# A minibinder against a Paenibacillus GRAM domain-containing protein

The target is a GRAM domain-containing protein from Paenibacillus, or possibly one domain of it. The site spans several beta strands and adjoining loops, mixing hydrophobic patches with tyrosines and basic residues.

Target sequence: MSWIAAQSYYKVERILTGTEMKAVKEPRQMLLYDGHLQTKRRSFPLDEVHDLSFRPMGEEGGILYVHTGHGVYAYTVPEDPAAFIEIFKQHTEAK

Starting binder, 87 residues: MSFREARLARRVKNQLLELFRGVPELRRYASESYNYKIQLSQERSEKYFDKMMALVAKVFDSIFSEAQKRRIQELIQRFANLMDATD

In silico complex, binder last:
């Protein structure tokens, strides 16, 4: 089944060496399907996704929040995901 | 964070607070980092995490025993992993 929309995000891992903390970013994709939102390790049925919201952080990107009944999941995005959020909202409103 | 991940991160934070007894600024920075993460303020959460790490680096060799140093490093890494959990 083909995905409807895609949003790039990073898995951020912070590694401590001595007392110095360094961040490593691994590129990943968030995919909107007909019935679920898919990340590398998580699948969110759309009826469990209450909202997608964005909080700017830094110059261009920020944090995309996936609001669910099980918690709020934060995804570091390189750019404002407004287009992805709009597609999600239109898709879930059509149902 | 899932609700379970948030509870685990709180436990690790509390273990760090015990090791940071006697250093009120370290206790404050660790607590604020966690609290802002829960309040969905990632930017402020990271700010206080960075403040915690900067102060740890300054005092690490002067105020902690070797056993405390190892435990602090383990707990900070575990705290970071839980605070960064997105997948």
């Amino acid at each position: 089944m083909s995905w409807i929309a895609a949003q790039s995000y990073y898995k951020v891992e912070r590694i401590l060496t001595g007392t110095e903390m360094k961040a490593v970013k691994e590129p990943r994709q968030m995919l909107l399907y007909d019935g679920h939102l898919q990340t590398k390790r998580r699948s969110f049925p759309l009826d469990e996704v209450h909202d997608l919201s964005f909080r700017p952080m830094g110059e261009e990107g920020g944090i995309l929040y996936v609001h669910t009944g099980h918690g709020v999941y934060a995804y570091t995005v390189p750019e404002d995901p407004a287009a992805f959020i709009e597609i999600f909202k239109q898709h879930t409103e059509a149902k | 964070m899932s609700f379970r991940e948030a509870r685990l991160a709180r436990r690790v934070k509390n273990q760090l607070l015990e090791l940071f007894r006697g250093v009120p600024e370290l206790r404050r920075y660790a607590s604020e980092s966690y609290n802002y993460k829960i309040q969905l303020s990632q930017e402020r959460s990271e700010k206080y995490f960075d403040k915690m790490m900067a102060l740890v680096a300054k005092v690490f060799d002067s105020i902690f025993s070797e056993a405390q140093k190892r435990r602090i490093q383990e707990l900070i890494q575990r705290f970071a992993n839980l605070m960064d959990a997105t997948d």

All structures and binding outcomes here are computed, and none is measured. Each design mutates the baseline, the best binder so far.

## Helix 3 and the loop before it

Design 1 changes binder phenylalanine 49 to methionine and alanine 57 to glycine, both in helix 3. Phe49 rests against target Arg14 and Met21, while Ala57 grazes Thr19. Carrying these mutations, the modelled complex appears less stable than the baseline. Neither new residue holds a steady contact, and the binder sits differently. Lost aromatic packing or a glycine-loosened helix could be responsible.

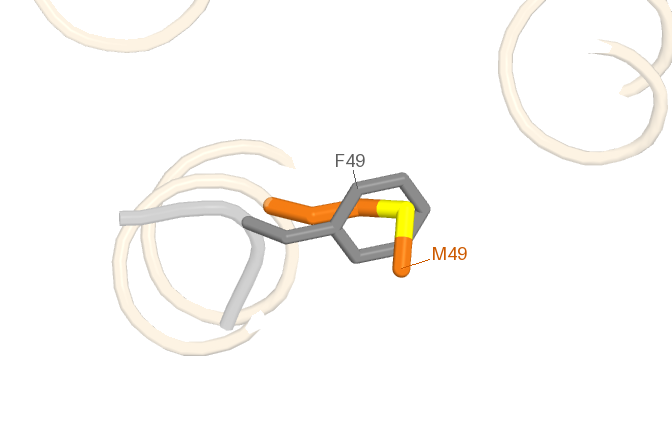
Phenylalanine 49 to methionine, with the old binder overlaid on the new pose, the old side chain gray and the new orange; target residues, blue elsewhere, are too distant to draw. These views use one predicted model apiece and draw its polar contacts as dashes; the text goes by what most predictions agree on, which may be fewer bonds.

Design 2 changes leucine 40 to isoleucine and phenylalanine 49 to tryptophan. Loop residue Leu40 touches target Tyr65 and Val72, and its backbone hydrogen-bonds to Arg55 and Tyr65. Predicted binding deteriorates. Both positions keep their packing partners, but Ile40 loses the backbone bonds, perhaps because branching near the main chain reshapes the loop. Tryptophan's bulk may also matter.

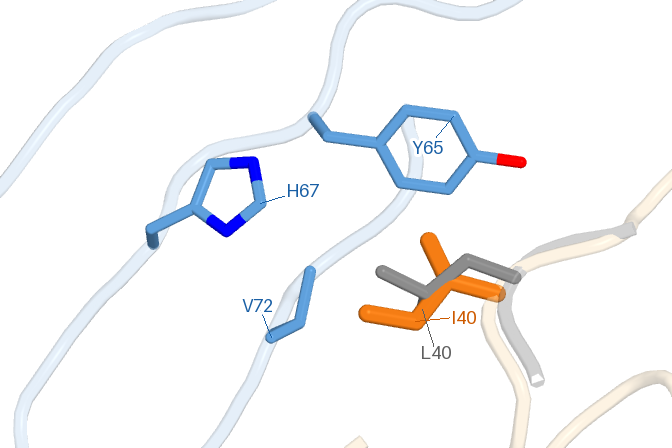
Leucine 40 to isoleucine, beside target Tyr65, His67 and Val72.

Design 3 changes leucine 40 to glutamate and glutamine 73 to phenylalanine. Gln73, in helix 4, touches target Leu16 and hydrogen-bonds to the Gly18 backbone. The variant shows greatly reduced predicted binding. The binder cannot be placed reliably, so contacts offer no explanation, though a charge beside target Val72 is plausibly costly.

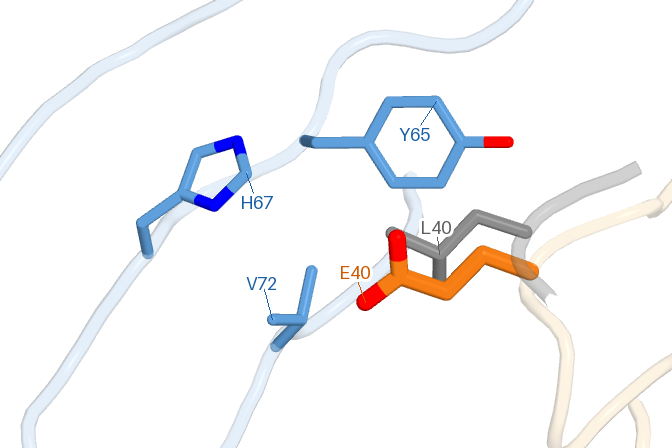
Leucine 40 to glutamate, with target Tyr65, His67 and Val72.

## The central loop and the C-terminal tail

Design 4 changes leucine 40 to tryptophan and aspartate 87 to valine. Terminal Asp87 hydrogen-bonds to target Tyr9 and Thr39, forms a salt bridge with Arg28 and touches Arg41. With these mutations, the binder is predicted to grip about as well, and the baseline stays. Trp40 keeps leucine's contacts and adds target His67. Val87 loses the salt bridge but reaches target Tyr9 and Thr39 through its backbone, suggesting that the acidic side chain is dispensable.

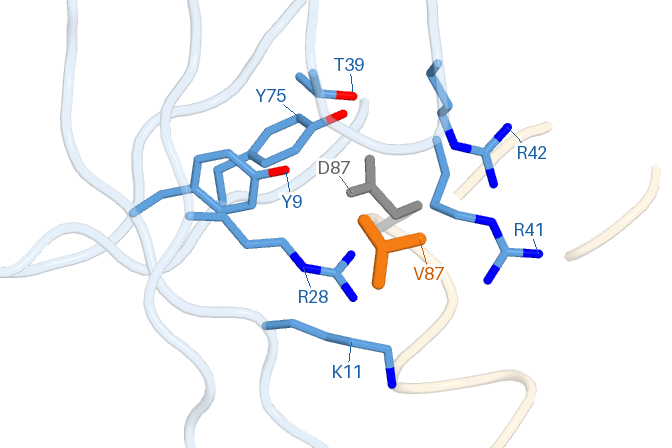
Aspartate 87 to valine, among target Tyr9, Lys11, Arg28, Thr39 and Arg41.

Design 5 changes leucine 40 to phenylalanine and aspartate 84 to tyrosine. In the tail, Asp84 forms a salt bridge with target Arg14. The mutant is classed as neutral for predicted affinity and is not kept. Phe40 preserves leucine's contacts. Tyr84 lies against target Arg14, while binder Glu46 and Asp50 take over the charge pairing, possibly compensating.

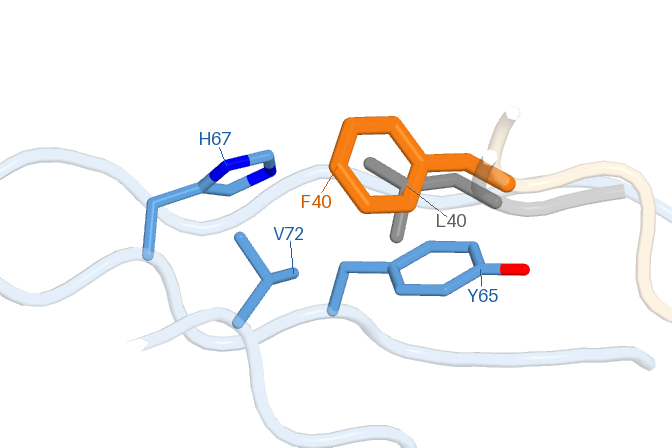
Leucine 40 to phenylalanine, near target Tyr65, His67 and Val72.

Design 6 changes serine 41 to aspartate and threonine 86 to serine. Ser41 only brushes target Arg55 and Tyr65, and Thr86 rests on Ala74 and Tyr75. Carrying both, the modelled complex appears more stable and becomes the baseline. Asp41 forms a salt bridge with target Arg55. Ser86 pairs backbones with target Ala74 and hydrogen-bonds to Tyr10 and Thr76. The charge pair, a closer-fitting tail or both could explain the gain.

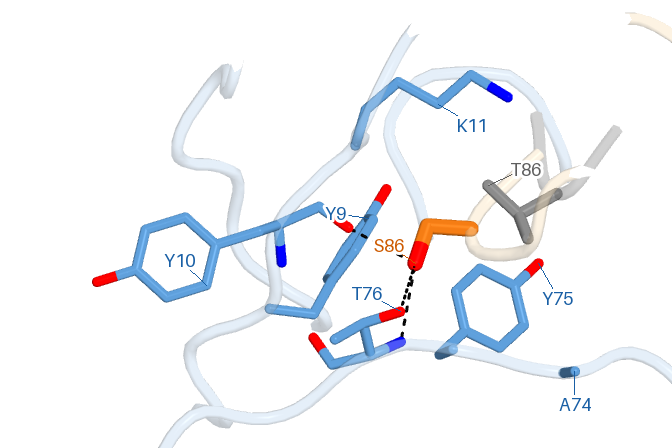
Threonine 86 to serine, with target Tyr10, Ala74, Tyr75 and Thr76.

Design 7 changes glutamine 73 to arginine and aspartate 87 to glycine. Gln73 meets target Leu16 and Gly18, while Asp87 now hydrogen-bonds to target Thr39, Tyr75 and the Arg41 backbone. Predicted binding improves, and both mutations carry forward. Arg73 lies against the same partners without the hydrogen bond. The Gly87 backbone bonds to target Tyr9 and Arg28, so lacking a side chain may help the terminus settle.

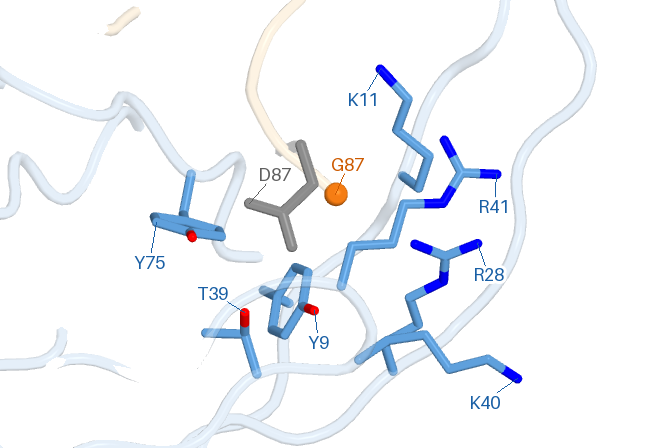
Aspartate 87 to glycine, among target Tyr9, Arg28, Thr39, Arg41 and Tyr75.

## Helix 3 and the chain ends

Design 8 changes glutamine 42 to histidine and phenylalanine 49 to isoleucine. Gln42 touches target Ile63 and bonds through its backbone to Tyr65, while Phe49 spans target Arg14 and Met21. The variant shows sharply reduced predicted binding. His42 loses the Tyr65 bond and Ile49 no longer reaches Met21; either loss could contribute.

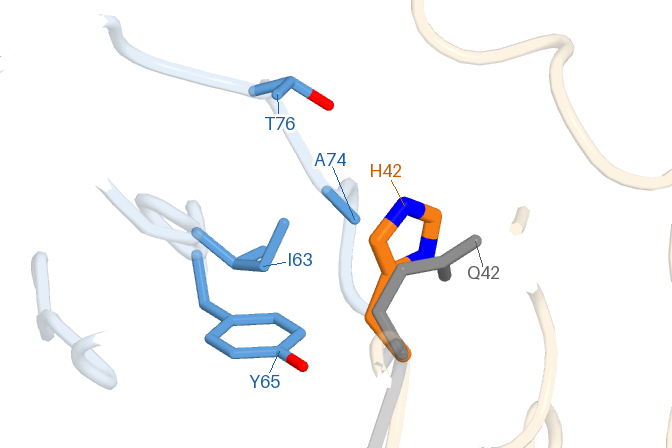
Glutamine 42 to histidine, beside target Ile63 and Tyr65.

Design 9 changes alanine 85 to proline. The Ala85 backbone hydrogen-bonds to target Lys11. With proline, the binder is predicted to grip better and becomes the baseline. Pro85 keeps that bond and adds packing against target Ala74. Its ring may also hold the tail near its bound shape.

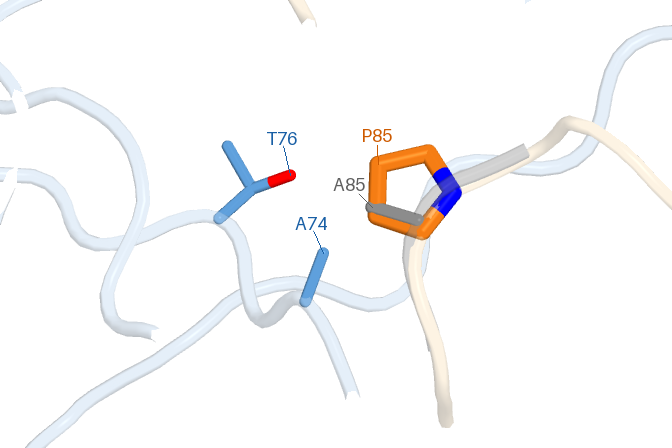
Alanine 85 to proline, next to target Ala74 and Thr76.

Design 10 changes phenylalanine 3 to histidine in helix 1. Phe3 covers target His70 and Gly71 and pairs backbones with His70. The mutation is classed as neutral for predicted affinity, leaving the baseline in place. His3 makes the same contacts, suggesting that a more polar ring serves equally well.

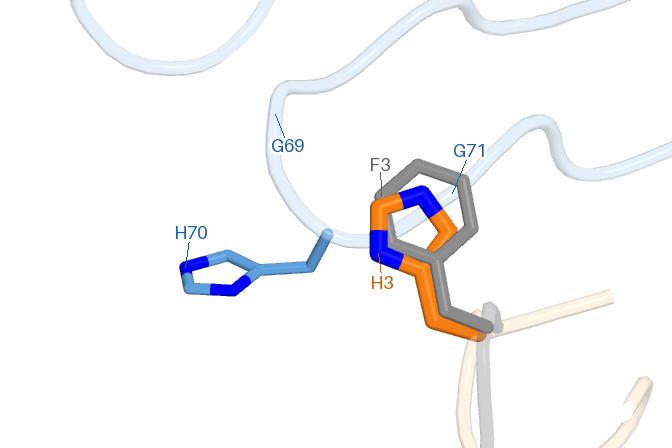
Phenylalanine 3 to histidine, by target Gly69, His70 and Gly71.

Design 11 changes phenylalanine 49 to leucine and proline 85 to tyrosine. Phe49 contacts target Arg14 and Met21, and Pro85 contacts target Lys11 and Ala74. Carrying the pair, the modelled complex appears much less stable. Leu49 retains only Arg14, while Tyr85 trades proline's contacts for target Arg41. Reduced helix packing and a freer tail are both plausible causes.

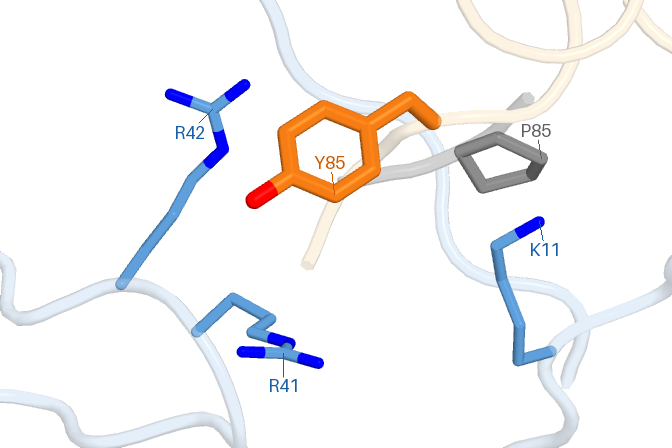
Proline 85 to tyrosine, with the old binder overlaid on the new pose, near target Lys11, Arg41 and Arg42.

Design 12 changes glycine 87 to aspartate. Gly87 holds target Tyr9 and Arg28 through its backbone. Predicted binding deteriorates. Asp87 forms a salt bridge with target Arg28 and hydrogen-bonds to Tyr9, Thr39 and Arg41, so the contacts do not explain the loss. This lone reversal does show a preference for glycine in the current tail, perhaps because stripping water from aspartate is costly.

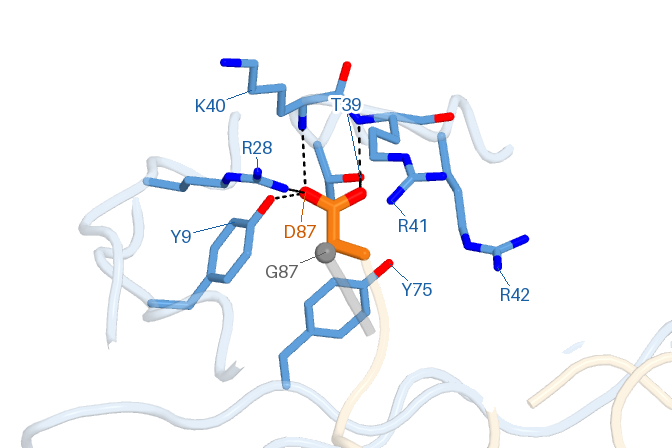
Glycine 87 to aspartate, among target Tyr9, Arg28, Thr39 and Arg41.

## Helix 4 and the chain ends

Design 13 changes phenylalanine 3 to tryptophan and glutamine 77 to methionine. Phe3 covers target His70 and Gly71, and Gln77 hydrogen-bonds to the target backbone at Arg14 and Leu16. The variant shows essentially unchanged predicted binding and is not kept. Trp3 adds a bond to the target Gly69 backbone. Met77 packs against target Arg14, Leu16 and Met21, and these gains may offset its lost hydrogen bonds.

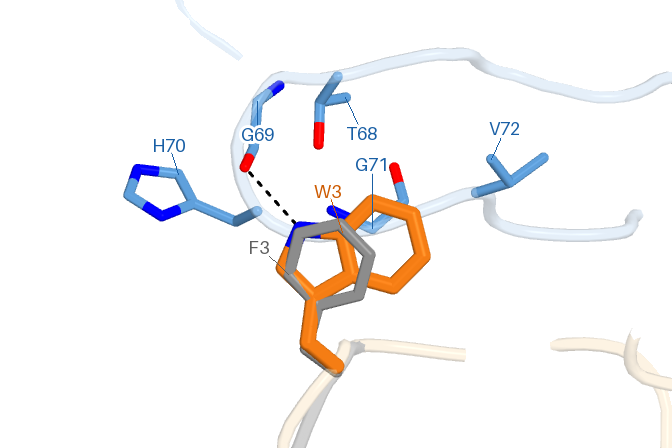
Phenylalanine 3 to tryptophan, beside target Gly69, His70 and Gly71.

Design 14 changes phenylalanine 3 to alanine and proline 85 to glycine. The Phe3 ring lies on target His70 and Gly71, and the proline ring on Ala74. With both replaced, the binder is predicted to grip far worse. Ala3 keeps only its backbone bond, and Gly85 scarcely reaches target Lys11. Lost packing and added flexibility are likely causes, though their shares are unresolved.

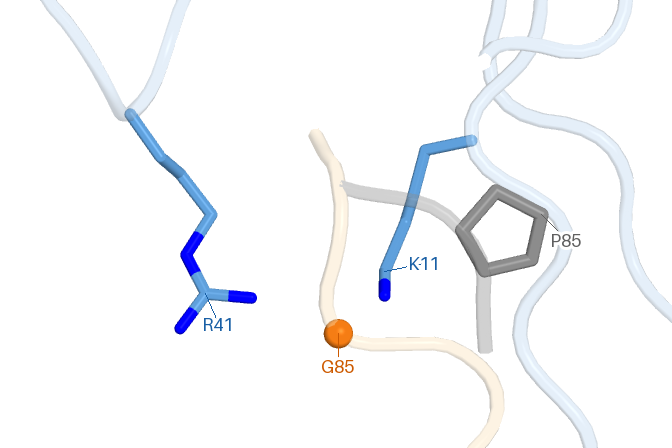
Proline 85 to glycine, with the old binder overlaid on the new pose, near target Lys11 and Arg41.

Design 15 changes alanine 80 to glutamine in helix 4. Ala80 sits against target Met21. The mutation is classed as strongly reducing predicted affinity. Gln80 instead meets target Glu13 and Arg14, bonding to the latter's backbone, while packing against target Arg55, Met57 and Tyr73 is lost elsewhere. The longer side chain probably disturbs a close fit.

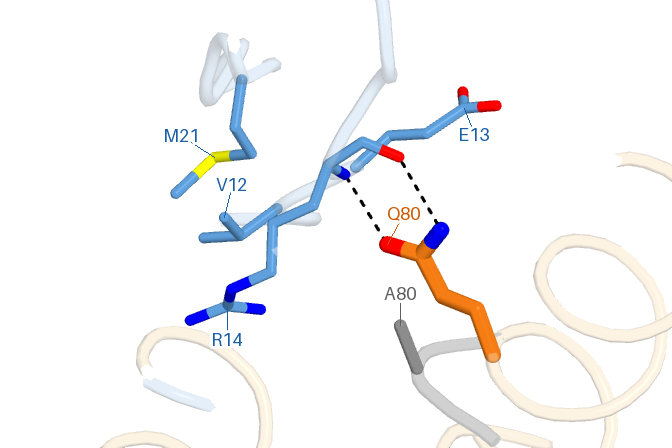
Alanine 80 to glutamine, with target Glu13, Arg14 and Met21.

Design 16 changes methionine 1 to tyrosine and glutamine 77 to valine. Met1 pairs backbones with target Val72, and Gln77 bonds to the backbone of target Arg14 and Leu16. Carrying these mutations, the modelled complex appears far less stable. Tyr1 preserves the pairing, but Val77 merely touches Leu16, and binder Asp84 and Pro85 also lose hydrogen bonds. This points toward position 77 without isolating it.

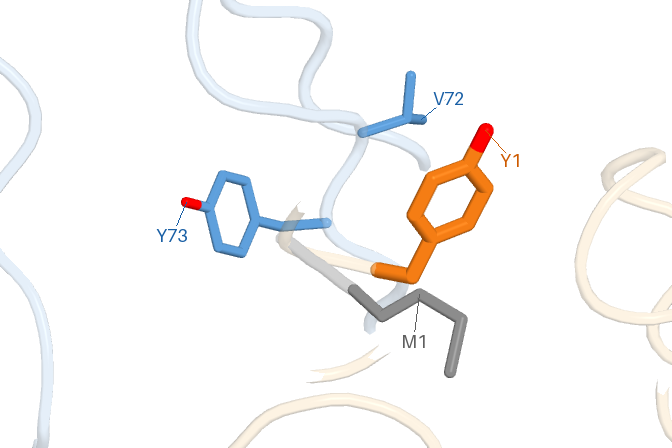
Methionine 1 to tyrosine, alongside target Val72 and Tyr73.

Design 17 changes serine 86 to glutamate. Ser86 bonds to the target Ala74 backbone through both its main chain and its hydroxyl, and touches Tyr75. Predicted binding deteriorates severely. The pose shifts, and Glu86 leaves Ala74 to bond with target Tyr9, Thr39 and Arg28. The new salt bridge apparently cannot replace close pairing with the strand.

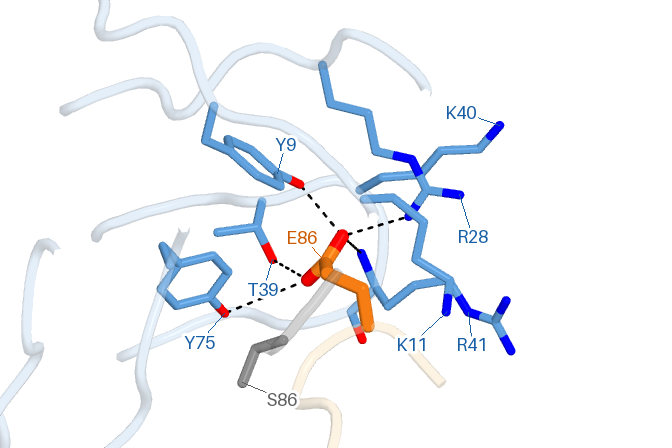
Serine 86 to glutamate, among target Tyr9, Arg28, Thr39 and Tyr75.

## The whole interface

The best binder is design 9, with far better predicted binding than the start. It carries Asp41, Arg73, Pro85, Ser86 and Gly87.

Final sequence: MSFREARLARRVKNQLLELFRGVPELRRYASESYNYKIQLDQERSEKYFDKMMALVAKVFDSIFSEAQKRRIRELIQRFANLMDPSG

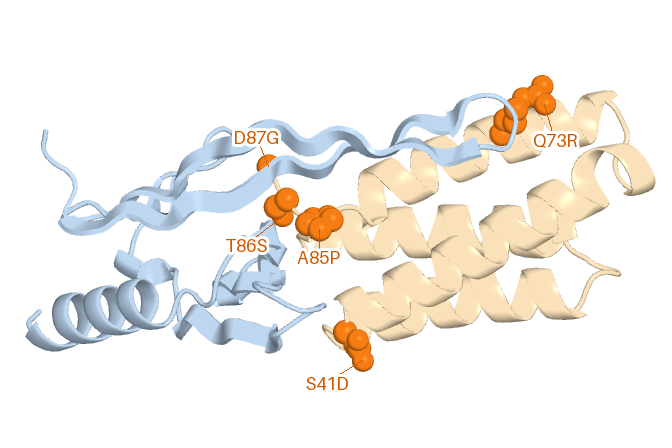
The final complex, with the target pale blue, the binder pale orange and side chains that differ from the start as orange spheres.

The predictions favor a compact binder tail that bonds through its backbone: proline at 85, serine at 86 against target Ala74, and glycine at 87. They also favor small alanine over glutamine at 80, facing target Met21. Single mutations support each of these choices.

Paired mutations give less certain support to binder Asp41 opposite target Arg55, and to Phe49 across target Arg14 and Met21. Binder position 40 appears to suit leucine or an aromatic residue that preserves the loop's backbone bonds, and position 3 accepts several aromatic rings. Position 77 appears to need reach, from glutamine or methionine. The separate contribution of Arg73 is unknown.

The predictions disfavor acidic side chains at 86 and 87 in this tail, and every tested design that replaces Phe49. Even on this arginine-rich surface, they favor close fit and backbone pairing over salt bridges gained at their expense.